Biochemist: The target is the acyl carrier protein from Bacteroides, and the starting design is an 84-residue minibinder.

Target sequence: MTDIKEFVTEYIQREYTVPEDVDIMTLNYIEAGYIDSMAFIQFISTIEDEYDIEFEVEDIENPKLRIVGKLIDFIQAKIDEQH

Starting binder: SPNLTPEERERRAKKIRILERLIRKSDKPIPEIIIKAALEIAEESAEDLTEEEREALIAVATKLTKVNGKAEPEETAKLKKALQ

Folding the sequences together gives this model.
């Protein structure tokens, strides 16, 4: 099982380098344009496969899911809840 | 283009299955990001969808219509048109 922070941050930077003056952990990856709507579903799918978890609609509605650091915490919480 | 690799087809099929799963589990309004994802898949794949994939996207569109009632978001209307 890959470190959650490493997995998420490497995924988000797969096509773009985050500017040095940006703290990636505070980044809204949807608003900043790193991940659009179709890419978001692929991202969710990839996370679910890596960690053997399932997101719910309520999770996706949560604006905190769109912030890198909060997403990392959210994935950890899902793992704890569902394993 | 309609010439997806087997890997691209599997990724698409999985995305559609996730969309359907999320929709089937919820009685609440569906987040716009989900609607847009379904629309983008339908528009890119319209003629290349398998019967199973098309049925899943129709289920998404049907659920969106039921949840939204009389006030239909622009994206929902576009999704229904793309699947005709």
């Amino acid at each position: 099982m890959t470190d959650i922070k490493e997995f998420v941050t490497e995924y988000i930077q797969r096509e773009y380098t985050v500017p040095e003056d940006v703290d990636i952990m505070t980044l809204n990856y949807i608003e900043a344009g790193y991940i659009d709507s179709m890419a978001f579903i692929q991202f969710i799918s990839t996370i679910e496969d890596e960690y053997d978890i399932e997101f719910e609609v309520e999770d996706i509605e949560n604006p905190k899911l769109r912030i890198v650091g909060k997403l990392i915490d959210f994935i950890q919480a899902k793992i704890d809840e569902q394993h | 283009s309609p010439n997806l690799t087997p890997e691209e087809r599997e990724r698409r099929a999985k995305k559609i299955r996730i969309l359907e799963r999320l929709i089937r589990k919820s009685d609440k309004p569906i987040p716009e990001i989900i609607i847009k994802a379904a629309l983008e898949i339908a528009e890119e794949s319209a003629e290349d969808l398998t019967e199973e994939e098309r049925e899943a996207l129709i289920a998404v569109a049907t659920k969106l219509t039921k949840v939204n009632g009389k006030a239909e978001p622009e994206e929902t209307a576009k999704l229904k048109k793309a699947l005709q």

How do they sit together?

Structural biologist: All structures and binding effects here are model predictions, not experimental findings. The binder's first two helices and their connecting loop cover a largely helical site. Binder L19, L22, I33, I34, A37 and I41 meet a hydrophobic patch formed by target M38, F40, I41, V57 and I60. Around it, binder K14, R21, K25 and K28 form salt bridges with target D49, E48, E54, E56 and E58.

Biochemist: What does I18V do in the binder's first helix?

Structural biologist: It scores about level with the start. Isoleucine rests against target S45, and valine, a methyl group smaller, keeps that contact and also touches target I41. The starting design remains the baseline.

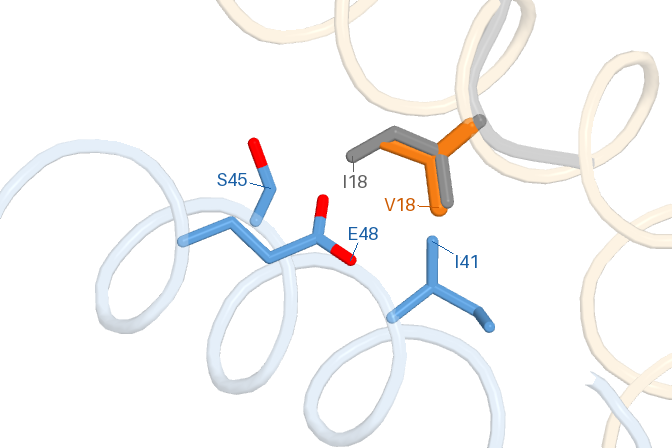
I18V near target I41, S45 and E48, with the old side chain gray, the new one orange and target residues blue. Only one of the repeated predictions is pictured each time, with dashes for its possible hydrogen bonds; the discussion ignores those that don't recur across predictions.

Biochemist: And K14L with K15I, in the same helix?

Structural biologist: The pair is predicted to improve binding and becomes the baseline. Binder 14 gives up its salt bridge to target D49 and only grazes target S45. Binder 15 stays against target M38 and I41 but leaves Q42. Binder R11 now hydrogen-bonds to target Q42, and binder R12 and I18 meet target M38 and I41 respectively, while binder E40 loses its hydrogen bonds to target S37 and M38. Isoleucine plausibly suits that greasy surface better than lysine, though the credit cannot be divided between the mutations.

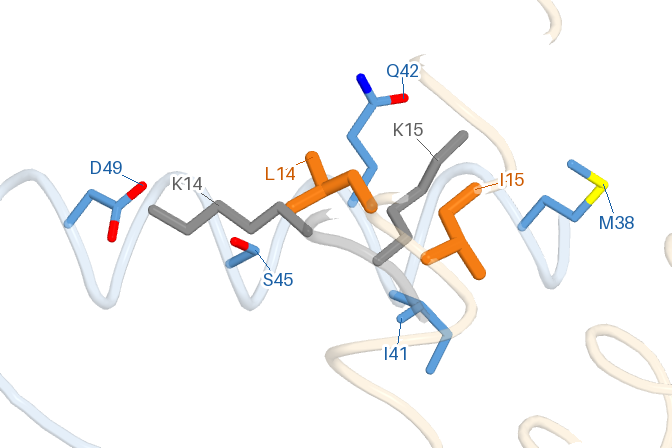
K14L and K15I with target M38, I41, Q42, S45 and D49.

Biochemist: How does A37E fare in the second helix?

Structural biologist: It scores far below the baseline, and the model cannot place the binder reliably. The alanine lies against target S37 and M38. Glutamate probably brings too much bulk to a close fit, along with negative charge near target D36.

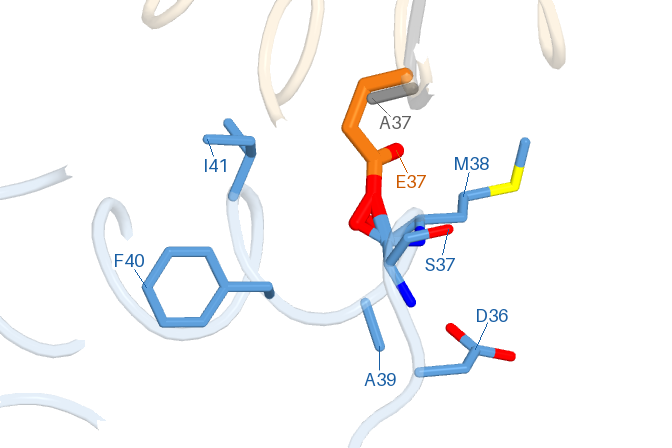
A37E with target D36, S37, M38 and neighboring residues.

Biochemist: What about reversing a charge with R11E?

Structural biologist: The prediction hardly moves, so the baseline stays. Arginine, in the first helix, lies against target M38 and Q42 and hydrogen-bonds to the latter, whereas glutamate only brushes Q42. Those arginine contacts appear dispensable.

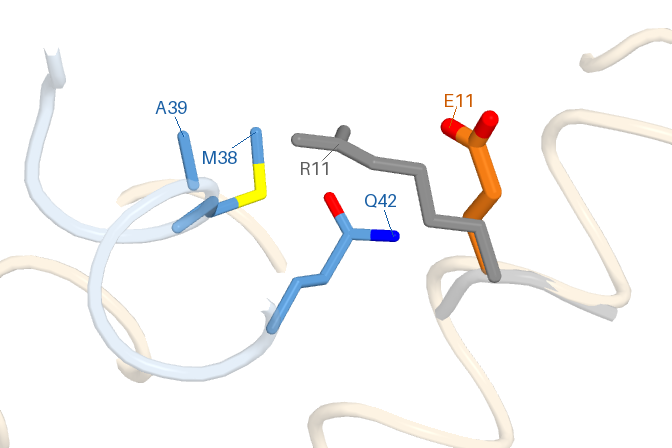
R11E beside target M38, A39 and Q42.

Biochemist: And R21N, farther along that helix?

Structural biologist: It is predicted to bind more weakly. Arginine forms salt bridges with target E48 and E54 and a hydrogen bond to the backbone of target F55. Asparagine holds no lasting contact, presumably because it lacks both the reach and the charge. A salt bridge appears between binder K28 and target E58, but does not make up the difference.

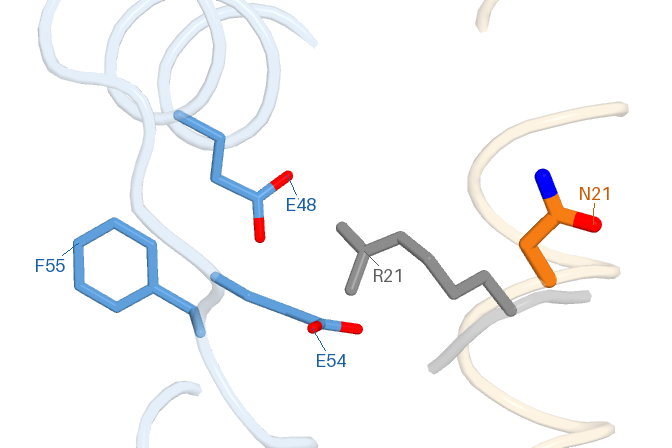
R21N with target E48, E54 and F55.

Biochemist: What happens with R11Y?

Structural biologist: That design underperforms in silico. Tyrosine still lies against target M38 and Q42, trading the hydrogen bond to Q42 for one to the backbone of target A39, and binder R12 loses target M38. Since glutamate is tolerated despite losing more, the contacts do not readily explain the decline.

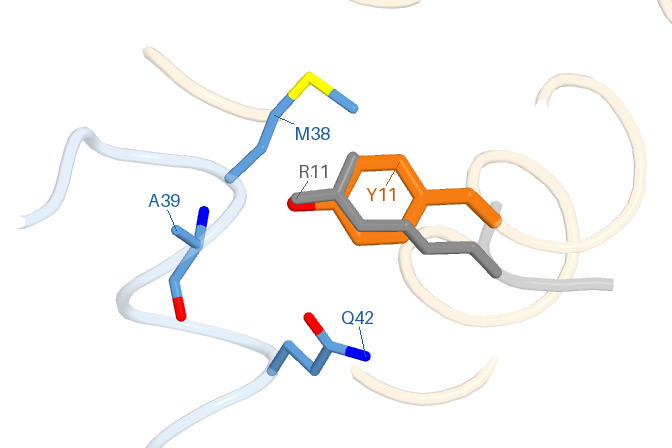
R11Y next to target M38, A39 and Q42.

Biochemist: How about L19V, also in the first helix?

Structural biologist: It comes out behind in the prediction. Leucine touches target I41, while valine makes no consistent contact with the target. It is still hydrophobic, but probably too short to span the gap.

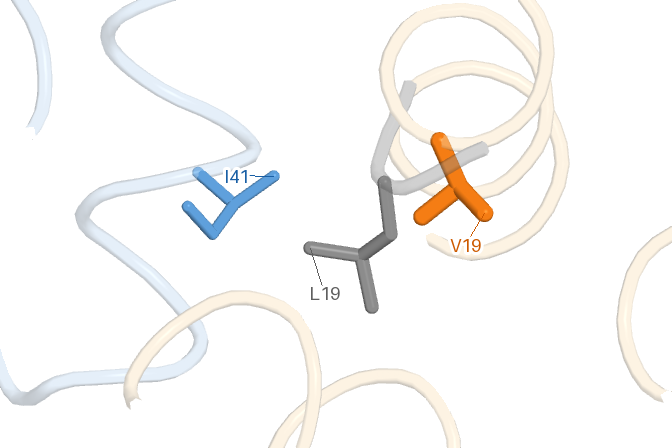
L19V and target I41.

Biochemist: What does R21Y give?

Structural biologist: It scores far below the baseline, with no dependable binding arrangement to inspect. Tyrosine is long, but cannot replace arginine's salt bridges to target E48 and E54. Together with the asparagine result, this suggests that the acidic pocket favors a far-reaching positive charge.

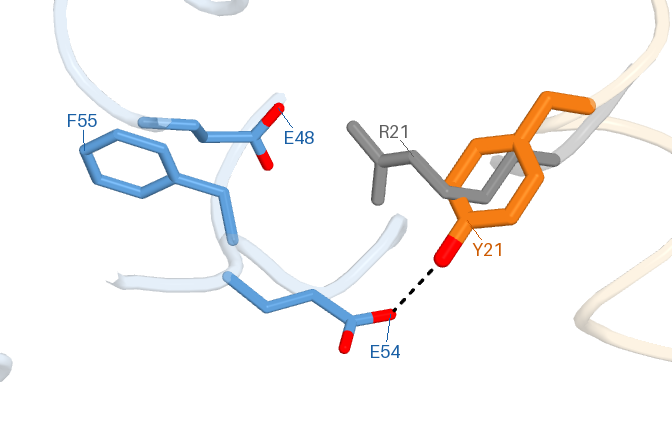
R21Y beside target E48, E54 and F55.

Biochemist: And R11K combined with E40W?

Structural biologist: The combination is predicted to impair binding severely, and its placement is uncertain. In the baseline, both binder residues touch target M38, and E40, in the second helix, sits near the like charge of target D36. Tryptophan would remove that repulsion but might crowd the site. It is the more drastic mutation, though neither is tested alone.

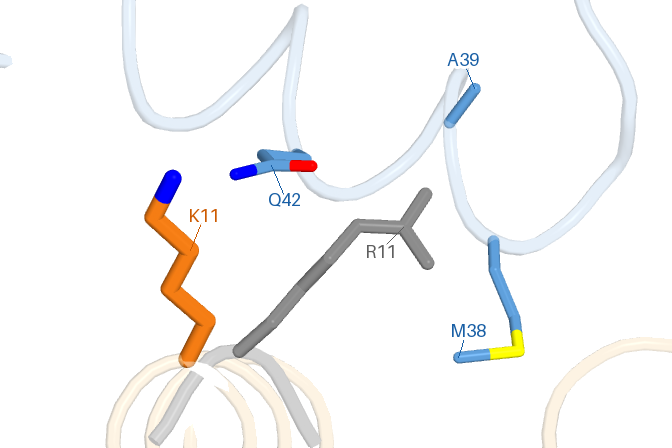
R11K, with the variant laid onto the earlier design's pose, near target M38, A39 and Q42.

Biochemist: What if a positive charge returns to binder position 15, with I15R?

Structural biologist: The design falls far behind in the prediction. Arginine keeps isoleucine's contacts with target M38 and I41 and adds Q42. However, binder R11 loses its hydrogen bond to target Q42, and binder R12 and A37 lose target M38, despite new polar contacts from binder K28 and E40. I infer that a long, charged side chain suits this hydrophobic spot poorly and unsettles its neighbors.

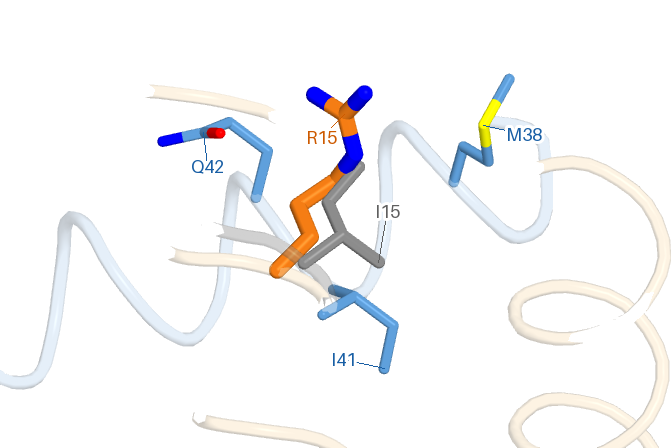
I15R against target M38, I41 and Q42.

Biochemist: How does K25L do, at the end of the first helix?

Structural biologist: It underperforms badly in silico, and the model settles on no trustworthy complex. The lysine has no persistent target contact in the baseline, so lost contacts do not explain this. It does pair with target E54 and E56 in the starting design, so its charge may still matter near that acidic loop.

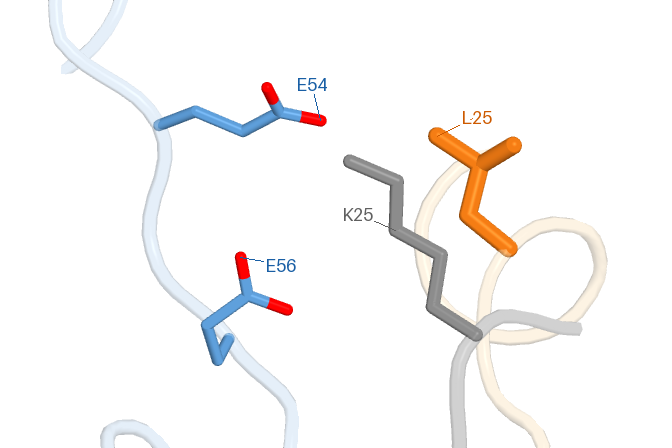
K25L near target E54 and E56.

Biochemist: And I15R together with K25I?

Structural biologist: They score far below the baseline, again without a reliable placement. Binder 15 loses the isoleucine that meets target M38 and I41, and binder 25 loses its charge. I15R alone already causes a large predicted drop, so this says little about K25I.

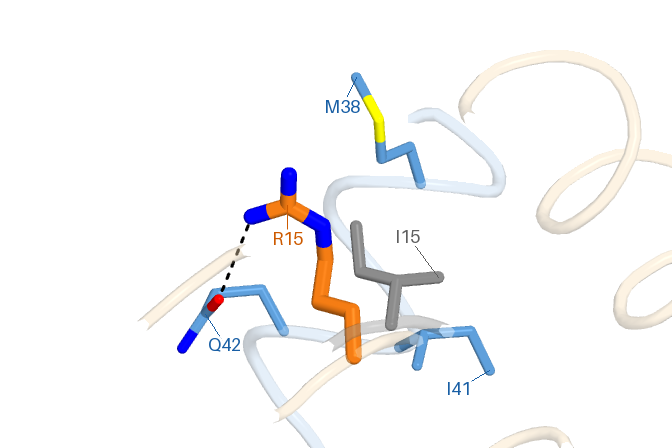
I15R from the double mutant, with target M38, I41 and Q42.

Biochemist: What comes of L19K?

Structural biologist: It is predicted to bind much more weakly, and the binder's position is left unresolved. Lysine would put a charge where leucine meets target I41. Shedding water from that charge is likely to be costly, which could explain why it fares worse than valine.

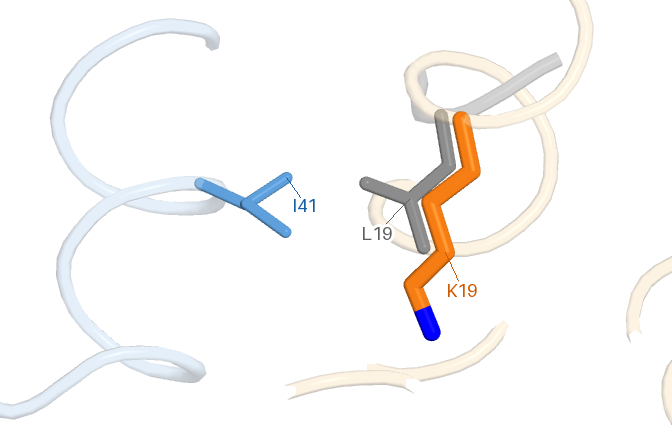
L19K beside target I41.

Biochemist: And I34L, in the second helix?

Structural biologist: It ties with the baseline in the prediction, and is not kept. Leucine preserves the contact with target I60 and adds target I41, while binder R12 loses target M38. Either hydrophobic shape seems acceptable here.

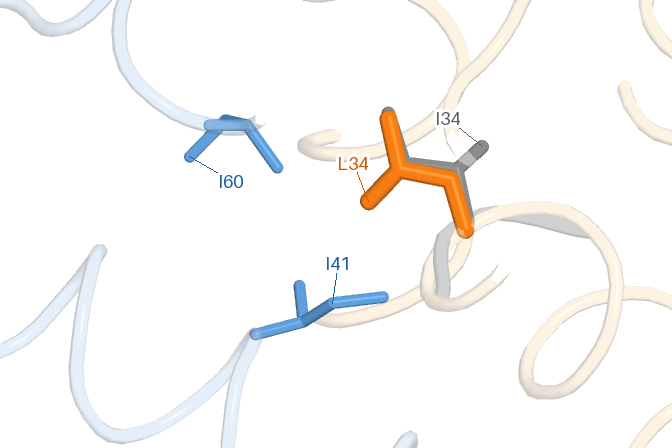
I34L with target I41 and I60.

Biochemist: What about K36N, on the same helix?

Structural biologist: Predicted binding is essentially unchanged, and the lysine stays. Both side chains merely skim target S37, so this peripheral position does not seem to need its charge.

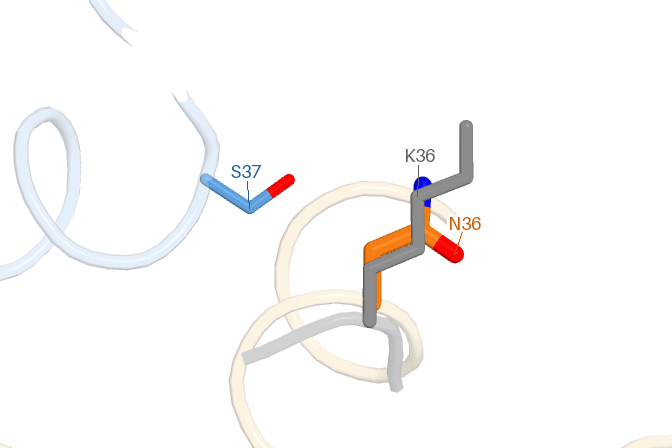
K36N near target S37.

Biochemist: How does I18L with K36H turn out?

Structural biologist: That pair scores far below the baseline. Binder 18 keeps target S45 but shifts from target I41 to I44, while histidine at binder 36 still only skims target S37. Binder R11 loses its hydrogen bond to target Q42, and binder R12 and P31 lose target M38 and I60 respectively. Leucine's different branching may disturb the fit, and the tolerance of K36N points that way, but histidine is not ruled out.

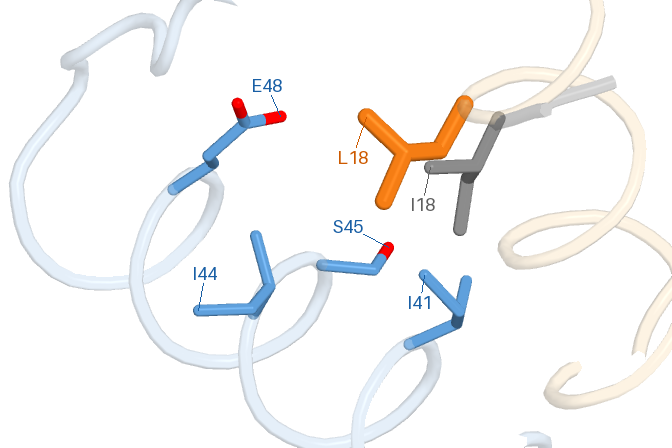
I18L among target I41, I44, S45 and E48.

Biochemist: And S26K, in the connecting loop?

Structural biologist: It is predicted to impair binding. Serine nestles against target V57, whereas lysine finds no regular partner. The contacts shift along the first helix: binder R17 gains target S45 and D49, but binder L19 loses target I41, and binder R11 loses its hydrogen bond. A small residue probably lets the loop sit closer.

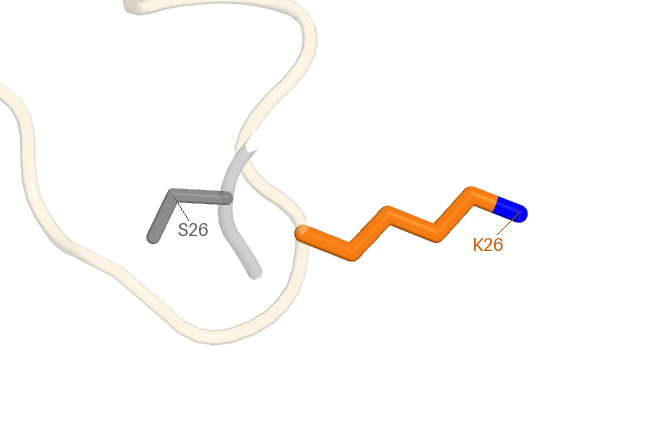
S26K, with the old binder laid onto the new pose and no target residue close enough to be drawn.

Biochemist: What does L19F do?

Structural biologist: It comes out behind in silico. Despite its size, phenylalanine makes only glancing contact with target I41. Binder R17 and K28 gain salt bridges, but binder R12 and S26 lose target M38 and V57 respectively. With valine and lysine also behind, the position seems to favor leucine's shape as well as its hydrophobicity.

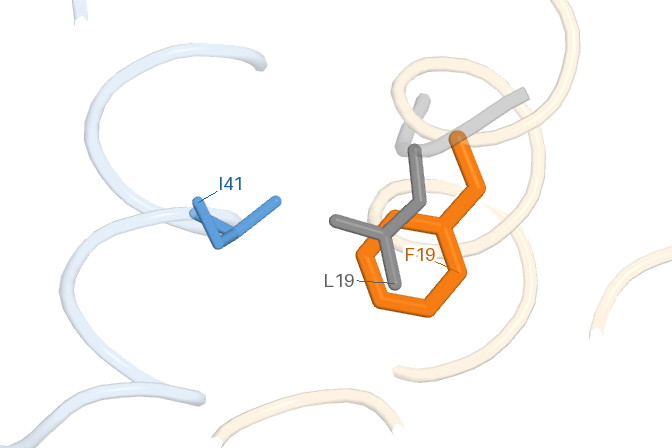
L19F next to target I41.

Biochemist: And I18V, now on the baseline carrying K14L and K15I?

Structural biologist: Here it outperforms the baseline in silico and is carried forward. Valine keeps target I41 and lets go of target S45, which does not itself explain a gain. Because the same mutation is neutral in the starting design, its benefit seems to depend on the changes at binder 14 and 15, about a helical turn away.

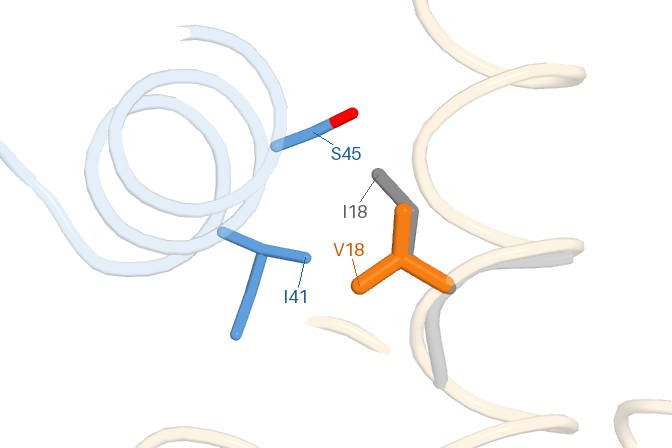
I18V with target I41 and S45.

Biochemist: Which design is best overall?

Structural biologist: The one with K14L, K15I and I18V. It scores far above the start, and its interface is predicted with confidence.

Final binder: SPNLTPEERERRALIIRVLERLIRKSDKPIPEIIIKAALEIAEESAEDLTEEEREALIAVATKLTKVNGKAEPEETAKLKKALQ

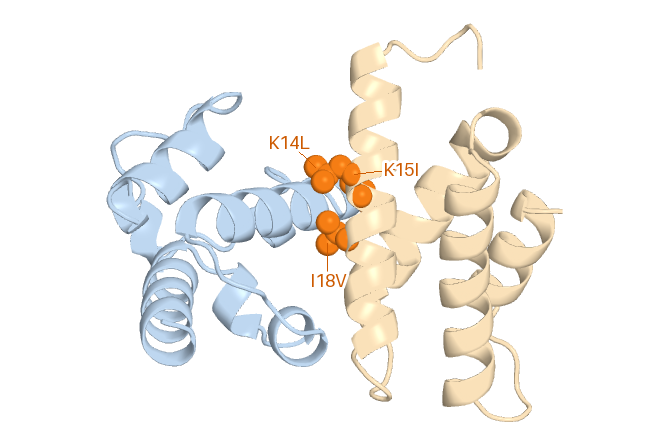
The whole final complex, with the target pale blue, the binder pale orange and side chains that differ from the start as orange spheres.

Biochemist: So what does this target want from a binder?

Structural biologist: The predictions favor a close hydrophobic fit over target M38 and I41, with isoleucine at binder 15, valine at 18, leucine at 19 and a small alanine at 37. Binder L22, P31 and I33, which are not varied here, extend that surface over target F40, V57 and I60, alongside isoleucine or leucine at binder 34. A small serine at binder 26 suits target V57.

At the acidic edge, they favor arginine at binder 21, reaching target E48, E54 and the F55 backbone, and lysine at binder 25, which pairs with target E54 in the final design. Binder 11 and 36 allow some polar substitutions, and the salt bridge from binder 14 appears expendable.

They disfavor new charges at binder 15, 19, 26 or 37, loss of the positive charge at 21 or 25, a smaller or bulkier residue at 19, and tyrosine at 11. Extra salt bridges elsewhere do not rescue predicted binding when the central fit is disturbed.